# Designing a helical minibinder against a bacterial ferredoxin

The site on this ferredoxin from Pseudomonadota posed a problem of mixed chemistry. Its strands, helices and loops presented aromatic and aliphatic side chains right beside charged ones. A binder had to cover the oily surface while supplying partners for any polar groups it cut off from water. All structures and binding effects described here were computed, not measured.

Target sequence: MYVILSSKPGQFRTELVEGLVAVEAYDYLFYGRRTAHFVIAEIAHPVKVKVVEEFGEDVDAASRPAPTINYVPSKFLEQFDTLQGARDALTRLATFGSMDITLAKRDVHARDWRAND

Starting binder, 89 residues: GFLIFAEAHKEVLEELDKSPGGKISKKTVAKVVDKIAKKAKGNEILEKALEEKKESVLKLIEKNPEATERQLGEAIDDIFFKIIFEYLQ

In silico complex, binder last:
């Protein structure tokens, strides 16, 4: 079984937890700018995924509330029987006529996707 | 959940791409999102999320008559991604 872990800089990030094995990673590019990040992970057993609130850069760090952390049971995530099924779901978010909205595959072991947590 | 989010996002942006001068009508947005909301029938959390984000997009269009296609598309993208954080997780 596979799940899609989604992160949107300035809104939230979804972190890997024990029981999830990252298989593929993608940057979501809106006119060349990364506005989201996706990880396709293999799930071995039910887990709670960690979802962390993020604030935009325009929010002064001294005035920020503490970020909300939610632990979401994996049964509430959409699960895919195959890796290709998860890939197909992601491709629905890109490739719109003349609008420049693309997915760029990243090395799943690259530090950049983890650094944007 | 993710597939319904992806479909709503895709269909609204496709209608924006088709629209002359990048000006999508409020009627078109409402029609598209309402169609997708029928597919979420029985999931009250997802139905509510789709209705709320529909209203957010309608207000965005009303308040930004001079916005470019790219500006509207980026704002619509930001609005729909909130479904993942606020209503499906």
């Amino acid at each position: 079984m596979y799940v899609i872990l989604s992160s949107k800089p300035g809104q939230f990030r979804t972190e890997l937890v024990e029981g999830l094995v990252a298989v593929e990673a993608y940057d979501y590019l809106f006119y060349g700018r990364r506005t989201a990040h996706f990880v396709i992970a293999e799930i071995a057993h039910p887990v709670k995924v960690k979802v962390v609130e993020e604030f935009g850069e325009d929010v002064d760090a001294a005035s920020r509330p503490a970020p909300t952390i939610n632990y979401v049971p994996s049964k509430f995530l959409e699960q895919f029987d195959t890796l290709q099924g998860a890939r197909d779901a992601l491709t629905r978010l890109a490739t719109f006529g003349s609008m420049d909205i693309t997915l760029a595959k990243r090395d799943v072991h690259a530090r950049d996707w983890r650094a944007n947590d | 959940g993710f597939l319904i989010f992806a479909e709503a996002h895709k269909e609204v942006l496709e209608e924006l791409d088709k629209s002359p001068g990048g000006k999508i009508s409020k009627k078109t947005v409402a029609k598209v999102v309402d169609k997708i909301a029928k597919k979420a029938k029985g999931n009250e959390i997802l139905e509510k999320a789709l209705e709320e984000k529909k209203e957010s997009v309608l207000k965005l269009i009303e308040k930004n008559p001079e916005a470019t296609e790219r500006q509207l598309g980026e704002a619509i993208d930001d609005i729909f991604f909130k479904i993942i954080f606020e209503y499906l997780q």

The starting binder met the site mainly through helices 1 and 4. Helix 1 ran from the target's E78 past L93 to the loop bearing F96 and M99, while helix 4 crossed the strands carrying the target's K8, F12, Y28 and F30. Substitutions always refer to the binder. Each mutant was made from the running best, initially the starting design, and replaced it only if predicted to bind better.

## L3T + F5L + H9Q

With L3T + F5L + H9Q in helix 1, the binder was predicted to bind worse. T3 added a hydrogen bond to the target's E78 but lost leucine's contact with A89. L5 no longer reached the target's L93, and Q9 gave up histidine's hydrogen bond to Y28 and its packing against L93 and F96. These losses may have outweighed the new bond.

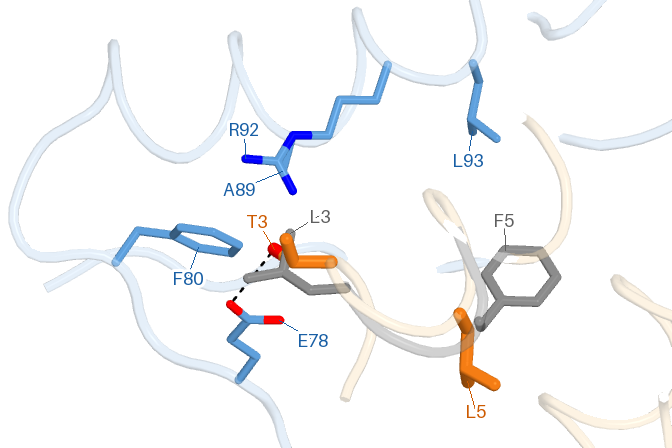
L3T and F5L near the target's E78, A89, R92 and L93, with old side chains gray, new ones orange and target residues blue. The close-ups each come from a single predicted structure, whose polar contacts are dashed; some don't hold up in repeat predictions, and the text doesn't count them.

## E74W + F81Y

E74W + F81Y was predicted to bind much worse, and no reliable binding arrangement emerged. In helix 4, E74 had formed a salt bridge with the target's R33, which tryptophan cannot do. F81 had nestled among the target's K8, Y28, A36 and F38, where an added hydroxyl might have lacked room or a partner.

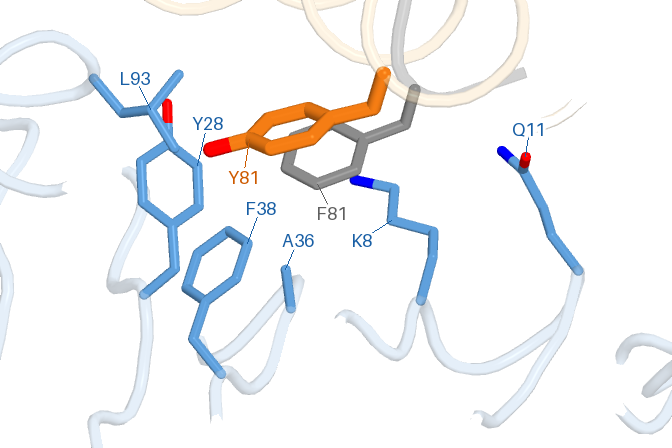
F81Y, laid onto the earlier design's pose, among the target's K8, Y28, A36 and F38.

## L3A + F5Q + E69G

Predicted binding was far worse for L3A + F5Q + E69G, whose placement was uncertain. The binder's L3 had rested against the target's E78, A89 and R92, F5 against L93, and E69 against M99. All three replacements offered less nonpolar surface, and glycine may also have loosened helix 4.

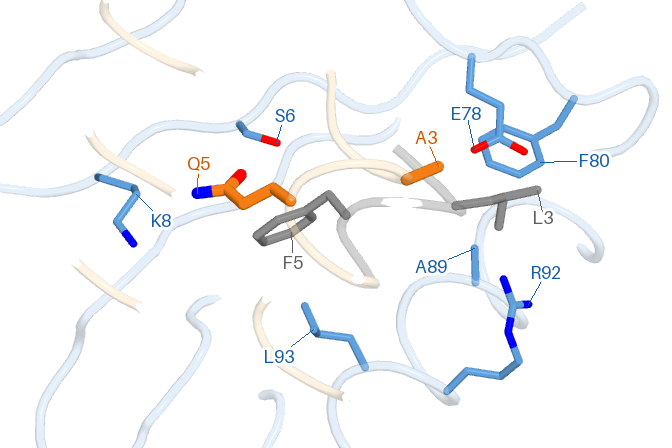
L3A and F5Q near the target's E78, A89, R92 and L93.

## K10L + R70S + Q89E

The K10L + R70S + Q89E mutant was predicted to bind much worse and could not be positioned with confidence. The binder's K10 and R70 had lain against the target's F96 and Y31, respectively, while its terminal Q89 only grazed the surface. Long basic side chains can stack well on aromatic rings, so shorter ones may have covered them poorly.

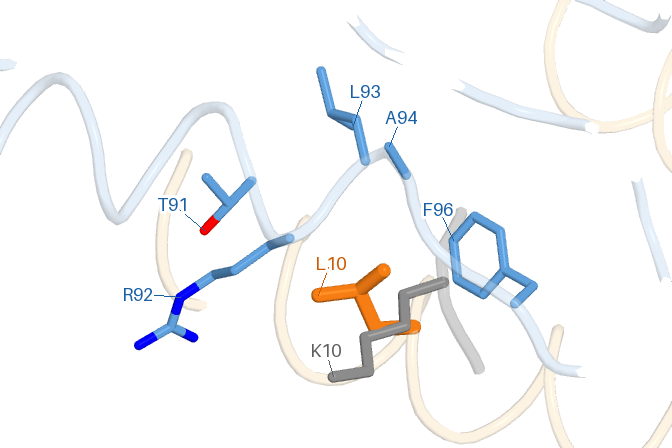
K10L, laid onto the earlier design's pose, beside the target's R92, A94 and F96.

## R70E + D77Q

R70E + D77Q was predicted to bind worse. E70 stayed against the target's Y31 and gained a salt bridge to R33. Q77 traded aspartate's salt bridge with the target's K8 and hydrogen bond to Y28 for hydrogen bonds to K8 and T35, and lost contact with F30. The binder's G1 and F2 also lost their backbone hydrogen bonds to the target's E78, so the cost may have extended beyond the substituted positions.

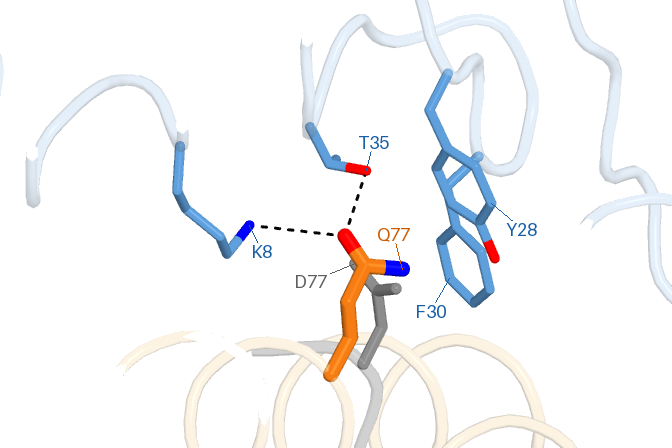
D77Q among the target's K8, Y28, F30 and T35.

## E14I + D77W + D78I

For E14I + D77W + D78I, the prediction was much worse binding, without a dependable structure. The binder's E14 had touched the target's F96, and both aspartates had paired with its K8. Bulky hydrophobic replacements may have left that lysine covered but without a countercharge.

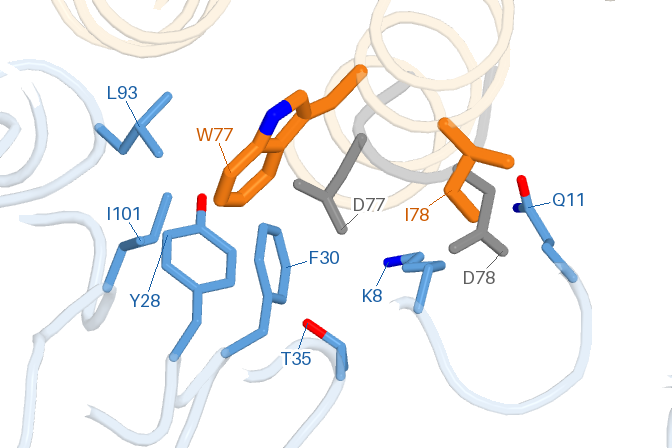
D77W and D78I, laid onto the earlier design's pose, near the target's K8, Q11, Y28 and F30.

## D77E + F81Y + F85Q

D77E + F81Y + F85Q was predicted to bind far worse, with its orientation unresolved. Glutamate kept the charge facing the target's K8 but lengthened its reach, and tyrosine again put a hydroxyl at binder position 81. Glutamine removed a ring that had covered the target's F12, V51 and E53. Any of these could have disturbed the fit of helix 4.

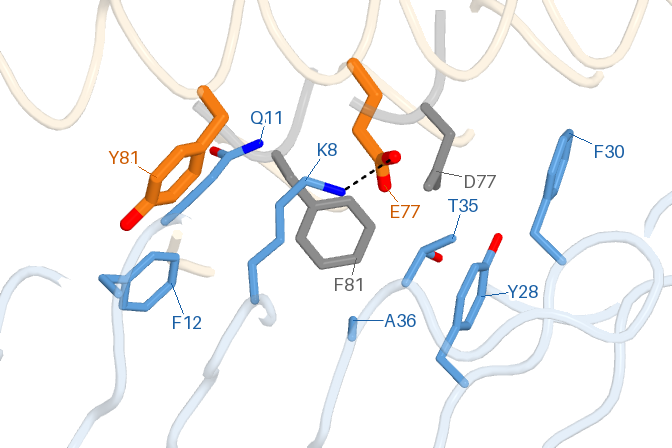
F81Y and D77E near the target's K8, Y28, F30 and A36.

## F2L + E69S + F81Y

Much worse binding was predicted for F2L + E69S + F81Y, and no convincing complex formed. The binder's F2 had filled a hydrophobic patch made by the target's I4, F38, A89, L90 and L93, which leucine would probably fill less completely. Serine shortened the side chain beside the target's M99. F81Y was again present, though never on its own.

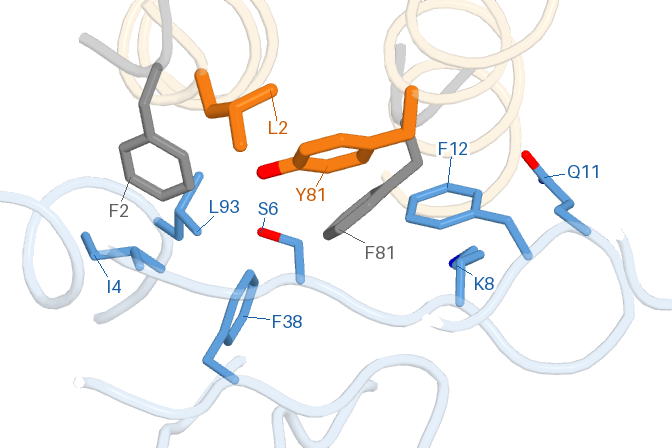
F2L and F81Y, laid onto the earlier design's pose, near the target's I4, K8, F38 and L93.

## L3T + I45R

L3T + I45R was predicted to bind better and became the running best. T3 kept the backbone hydrogen bond to the target's E78 and added one through its hydroxyl, giving up leucine's packing. Position 45, in helix 3, made no lasting target contact before or after. The binder's F80 gained contact with the target's L93 as F5 lost it, and hydrogen bonds from G1 to E78 and H9 to Y28 lapsed.

A hydroxyl plausibly suited the target's carboxylate, but an indirect effect of R45 could not be excluded. The earlier setback with L3T may therefore have come from its companion substitutions.

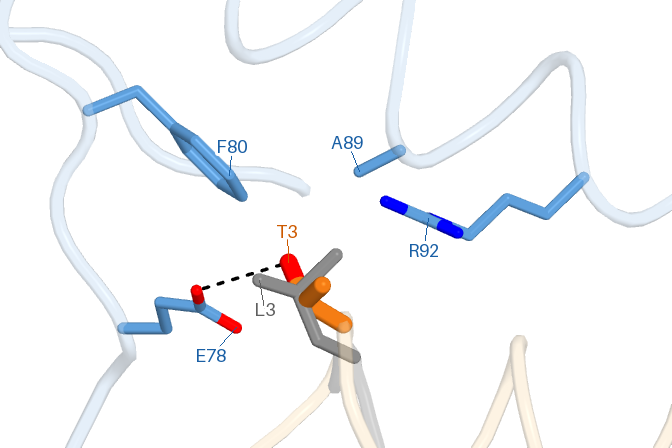
L3T beside the target's E78, F80, A89 and R92.

## A6R + F80H + Q89P

Added to this running best, A6R + F80H + Q89P was predicted to bind far worse, leaving the docking in doubt. The binder's A6 and F80 had both touched the target's L93, and Q89 had been peripheral. A large cation and a polar ring were probably poor neighbors for that leucine.

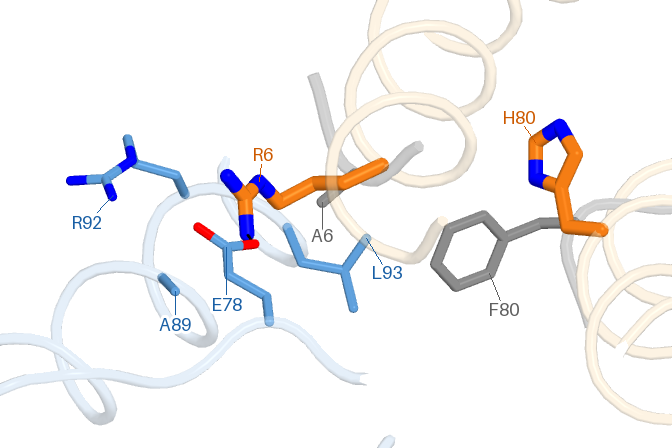
A6R and F80H near the target's A89, R92 and L93.

## E74Y + D78S + Q89M

The prediction for E74Y + D78S + Q89M was much worse binding, with no trustworthy placement. The binder's E74 and D78 had made salt bridges to the target's R33 and K8, respectively. Neutralizing both seemed a likelier cause than replacing Q89, which hardly met the target.

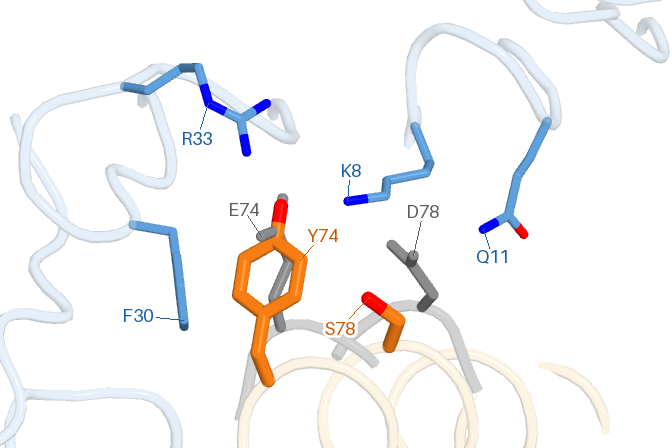
E74Y and D78S, laid onto the earlier design's pose, near the target's K8, Q11, F30 and R33.

## F2I + D77T + F85S

F2I + D77T + F85S was predicted to bind much worse and yielded no credible complex. It removed the binder's rings from the target's I4/F38 and F12/V51 patches, along with the aspartate that had bonded to Y28. The smaller replacements probably left gaps, and β-branched isoleucine and threonine also tend to suit helices less well.

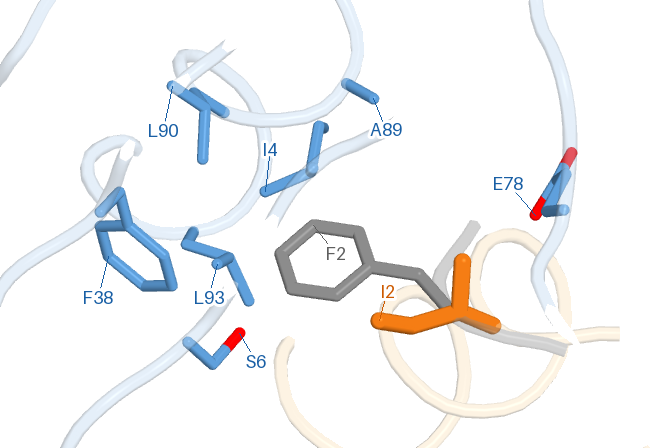
F2I among the target's I4, F38, A89, L90 and L93.

## F2L + A6L + E74Q

With F2L + A6L + E74Q, predicted binding was far worse and the binder's position unclear. The ring beside the target's I4 and F38 was lost again, L6 added bulk next to L93, and Q74 could not form the salt bridge to R33. These effects could not be separated.

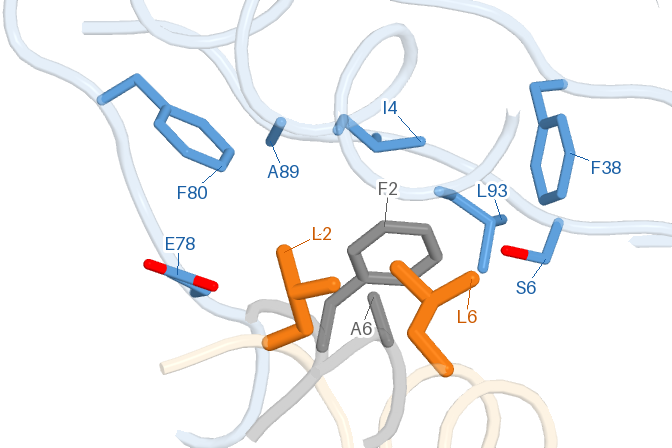
F2L and A6L near the target's I4, F38, A89 and L93.

## H9Q + F80L

H9Q + F80L was predicted to bind much worse. Whereas H9 had only brushed the target in the running best, Q9 bonded to the backbone of the target's L93 and touched F96. L80 lost phenylalanine's contact with L93, and the binder's F2 and T3 lost their backbone hydrogen bonds to the target's E78. A loosened start to helix 1 may have contributed, but the contacts did not fully explain so large a drop.

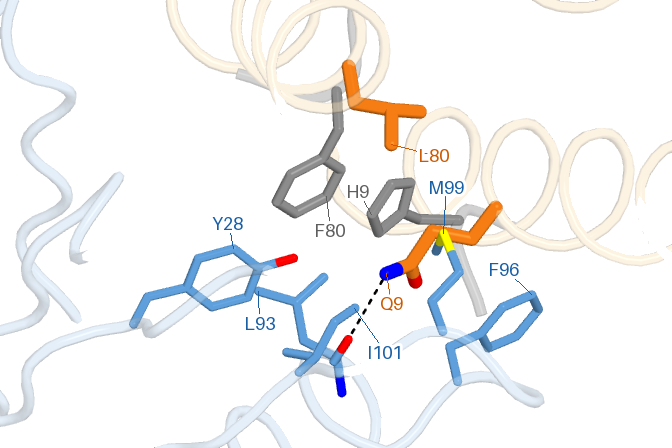
H9Q and F80L near the target's Y28, L93, F96 and M99.

## K10R + E69K + E74D

The K10R + E69K + E74D mutant was predicted to bind better and became the running best. R10 stayed against the target's R92 and F96, and its longer side chain added a hydrogen bond to the backbone of A94. K69 settled against the target's M99, which E69 had by then only skimmed. D74 preserved both the packing on the target's F30 and the salt bridge to R33.

The binder's G1, F5 and H9 regained their earlier contacts, while its F80 left the target's L93. Adding contacts while conserving the charges at positions 10 and 74 plausibly helped, although no single substitution could be credited.

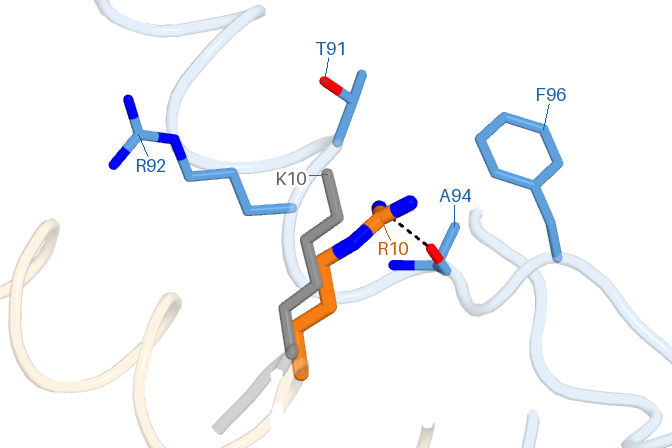
K10R beside the target's T91, R92, A94 and F96.

## F5L + D77N

F5L + D77N was predicted to bind about as well as the running best and was not kept. L5 lost contact with the target's L93, but the binder's F80 picked it up. N77 still lay against the target's Y28, without aspartate's hydrogen bond, its salt bridge to K8 or its contact with F30. Neither the ring at position 5 nor the charge at 77 appeared indispensable in this design.

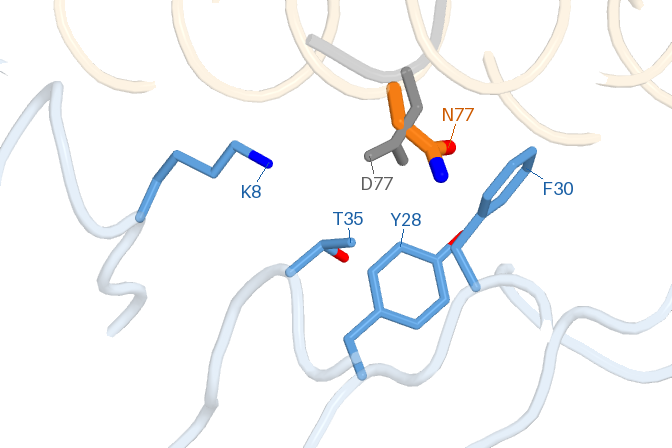
D77N among the target's K8, Y28, F30 and T35.

## A6M + I84K + Q89L

Worse binding was predicted for A6M + I84K + Q89L. M6 still touched the target's L93, but the binder's F5 and H9 lost that contact, and H9 lost its hydrogen bond to Y28, suggesting crowding. K84 abandoned isoleucine's packing against the target's S6 and F12, probably a poor setting for a charge. L89 merely skirted the target's F76, L77 and E78, while the binder's R45 gained contact with F76.

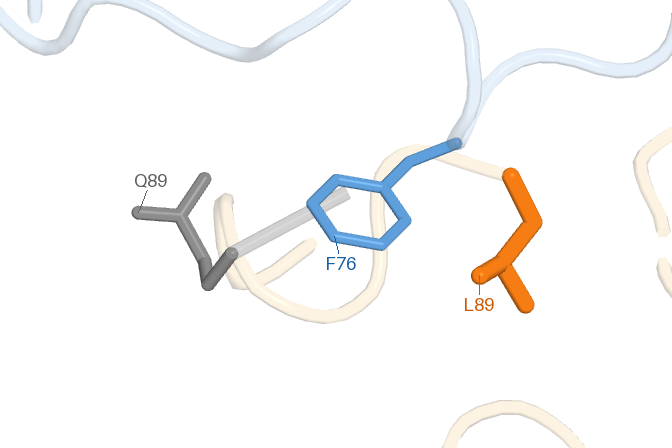
Q89L near the target's F76, with the old binder laid onto the new pose.

## What this target wants from a binder

The best design carried L3T + K10R + I45R + E69K + E74D. It was predicted to bind better than the start, with a confidently modelled interface.

Final binder: GFTIFAEAHREVLEELDKSPGGKISKKTVAKVVDKIAKKAKGNERLEKALEEKKESVLKLIEKNPEATKRQLGDAIDDIFFKIIFEYLQ

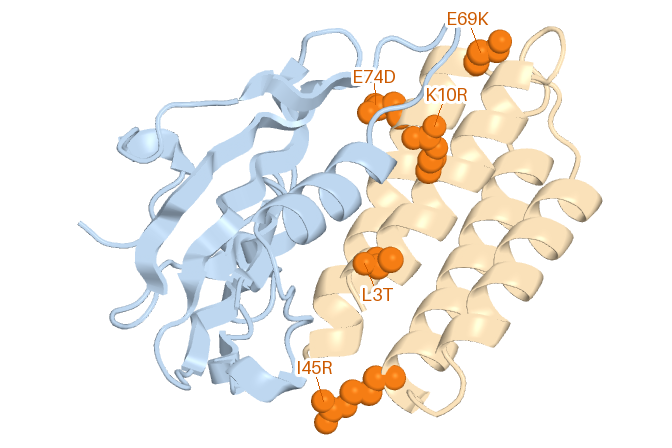
The whole final complex, with the target pale blue, the binder pale orange and side chains that differ from the start as orange spheres.

The predictions favored a hydrophobic core of binder F2 against the target's I4 and F38, F81 against Y28 and F38, and I84 and F85 around F12. They also favored keeping small A6 and hydrogen-bonding H9 beside the target's L93.

Around that core, the favored binder had a hydroxyl at position 3 for the target's E78, arginine at 10 for F96 and the A94 backbone, and lysine at 69 along M99. Acids at 74 and 78 faced the target's R33 and K8. Position 77 took aspartate or similarly sized asparagine. The binder's D17 bonded to the target's S98 in both the starting and final designs but was never varied.

The predictions argued against replacing the core phenylalanines, even with tyrosine at 81, and against enlarging position 6, placing a charge at 84 or neutralizing 74 and 78. Because substitutions always came in groups, these preferences remained inferences about individual positions.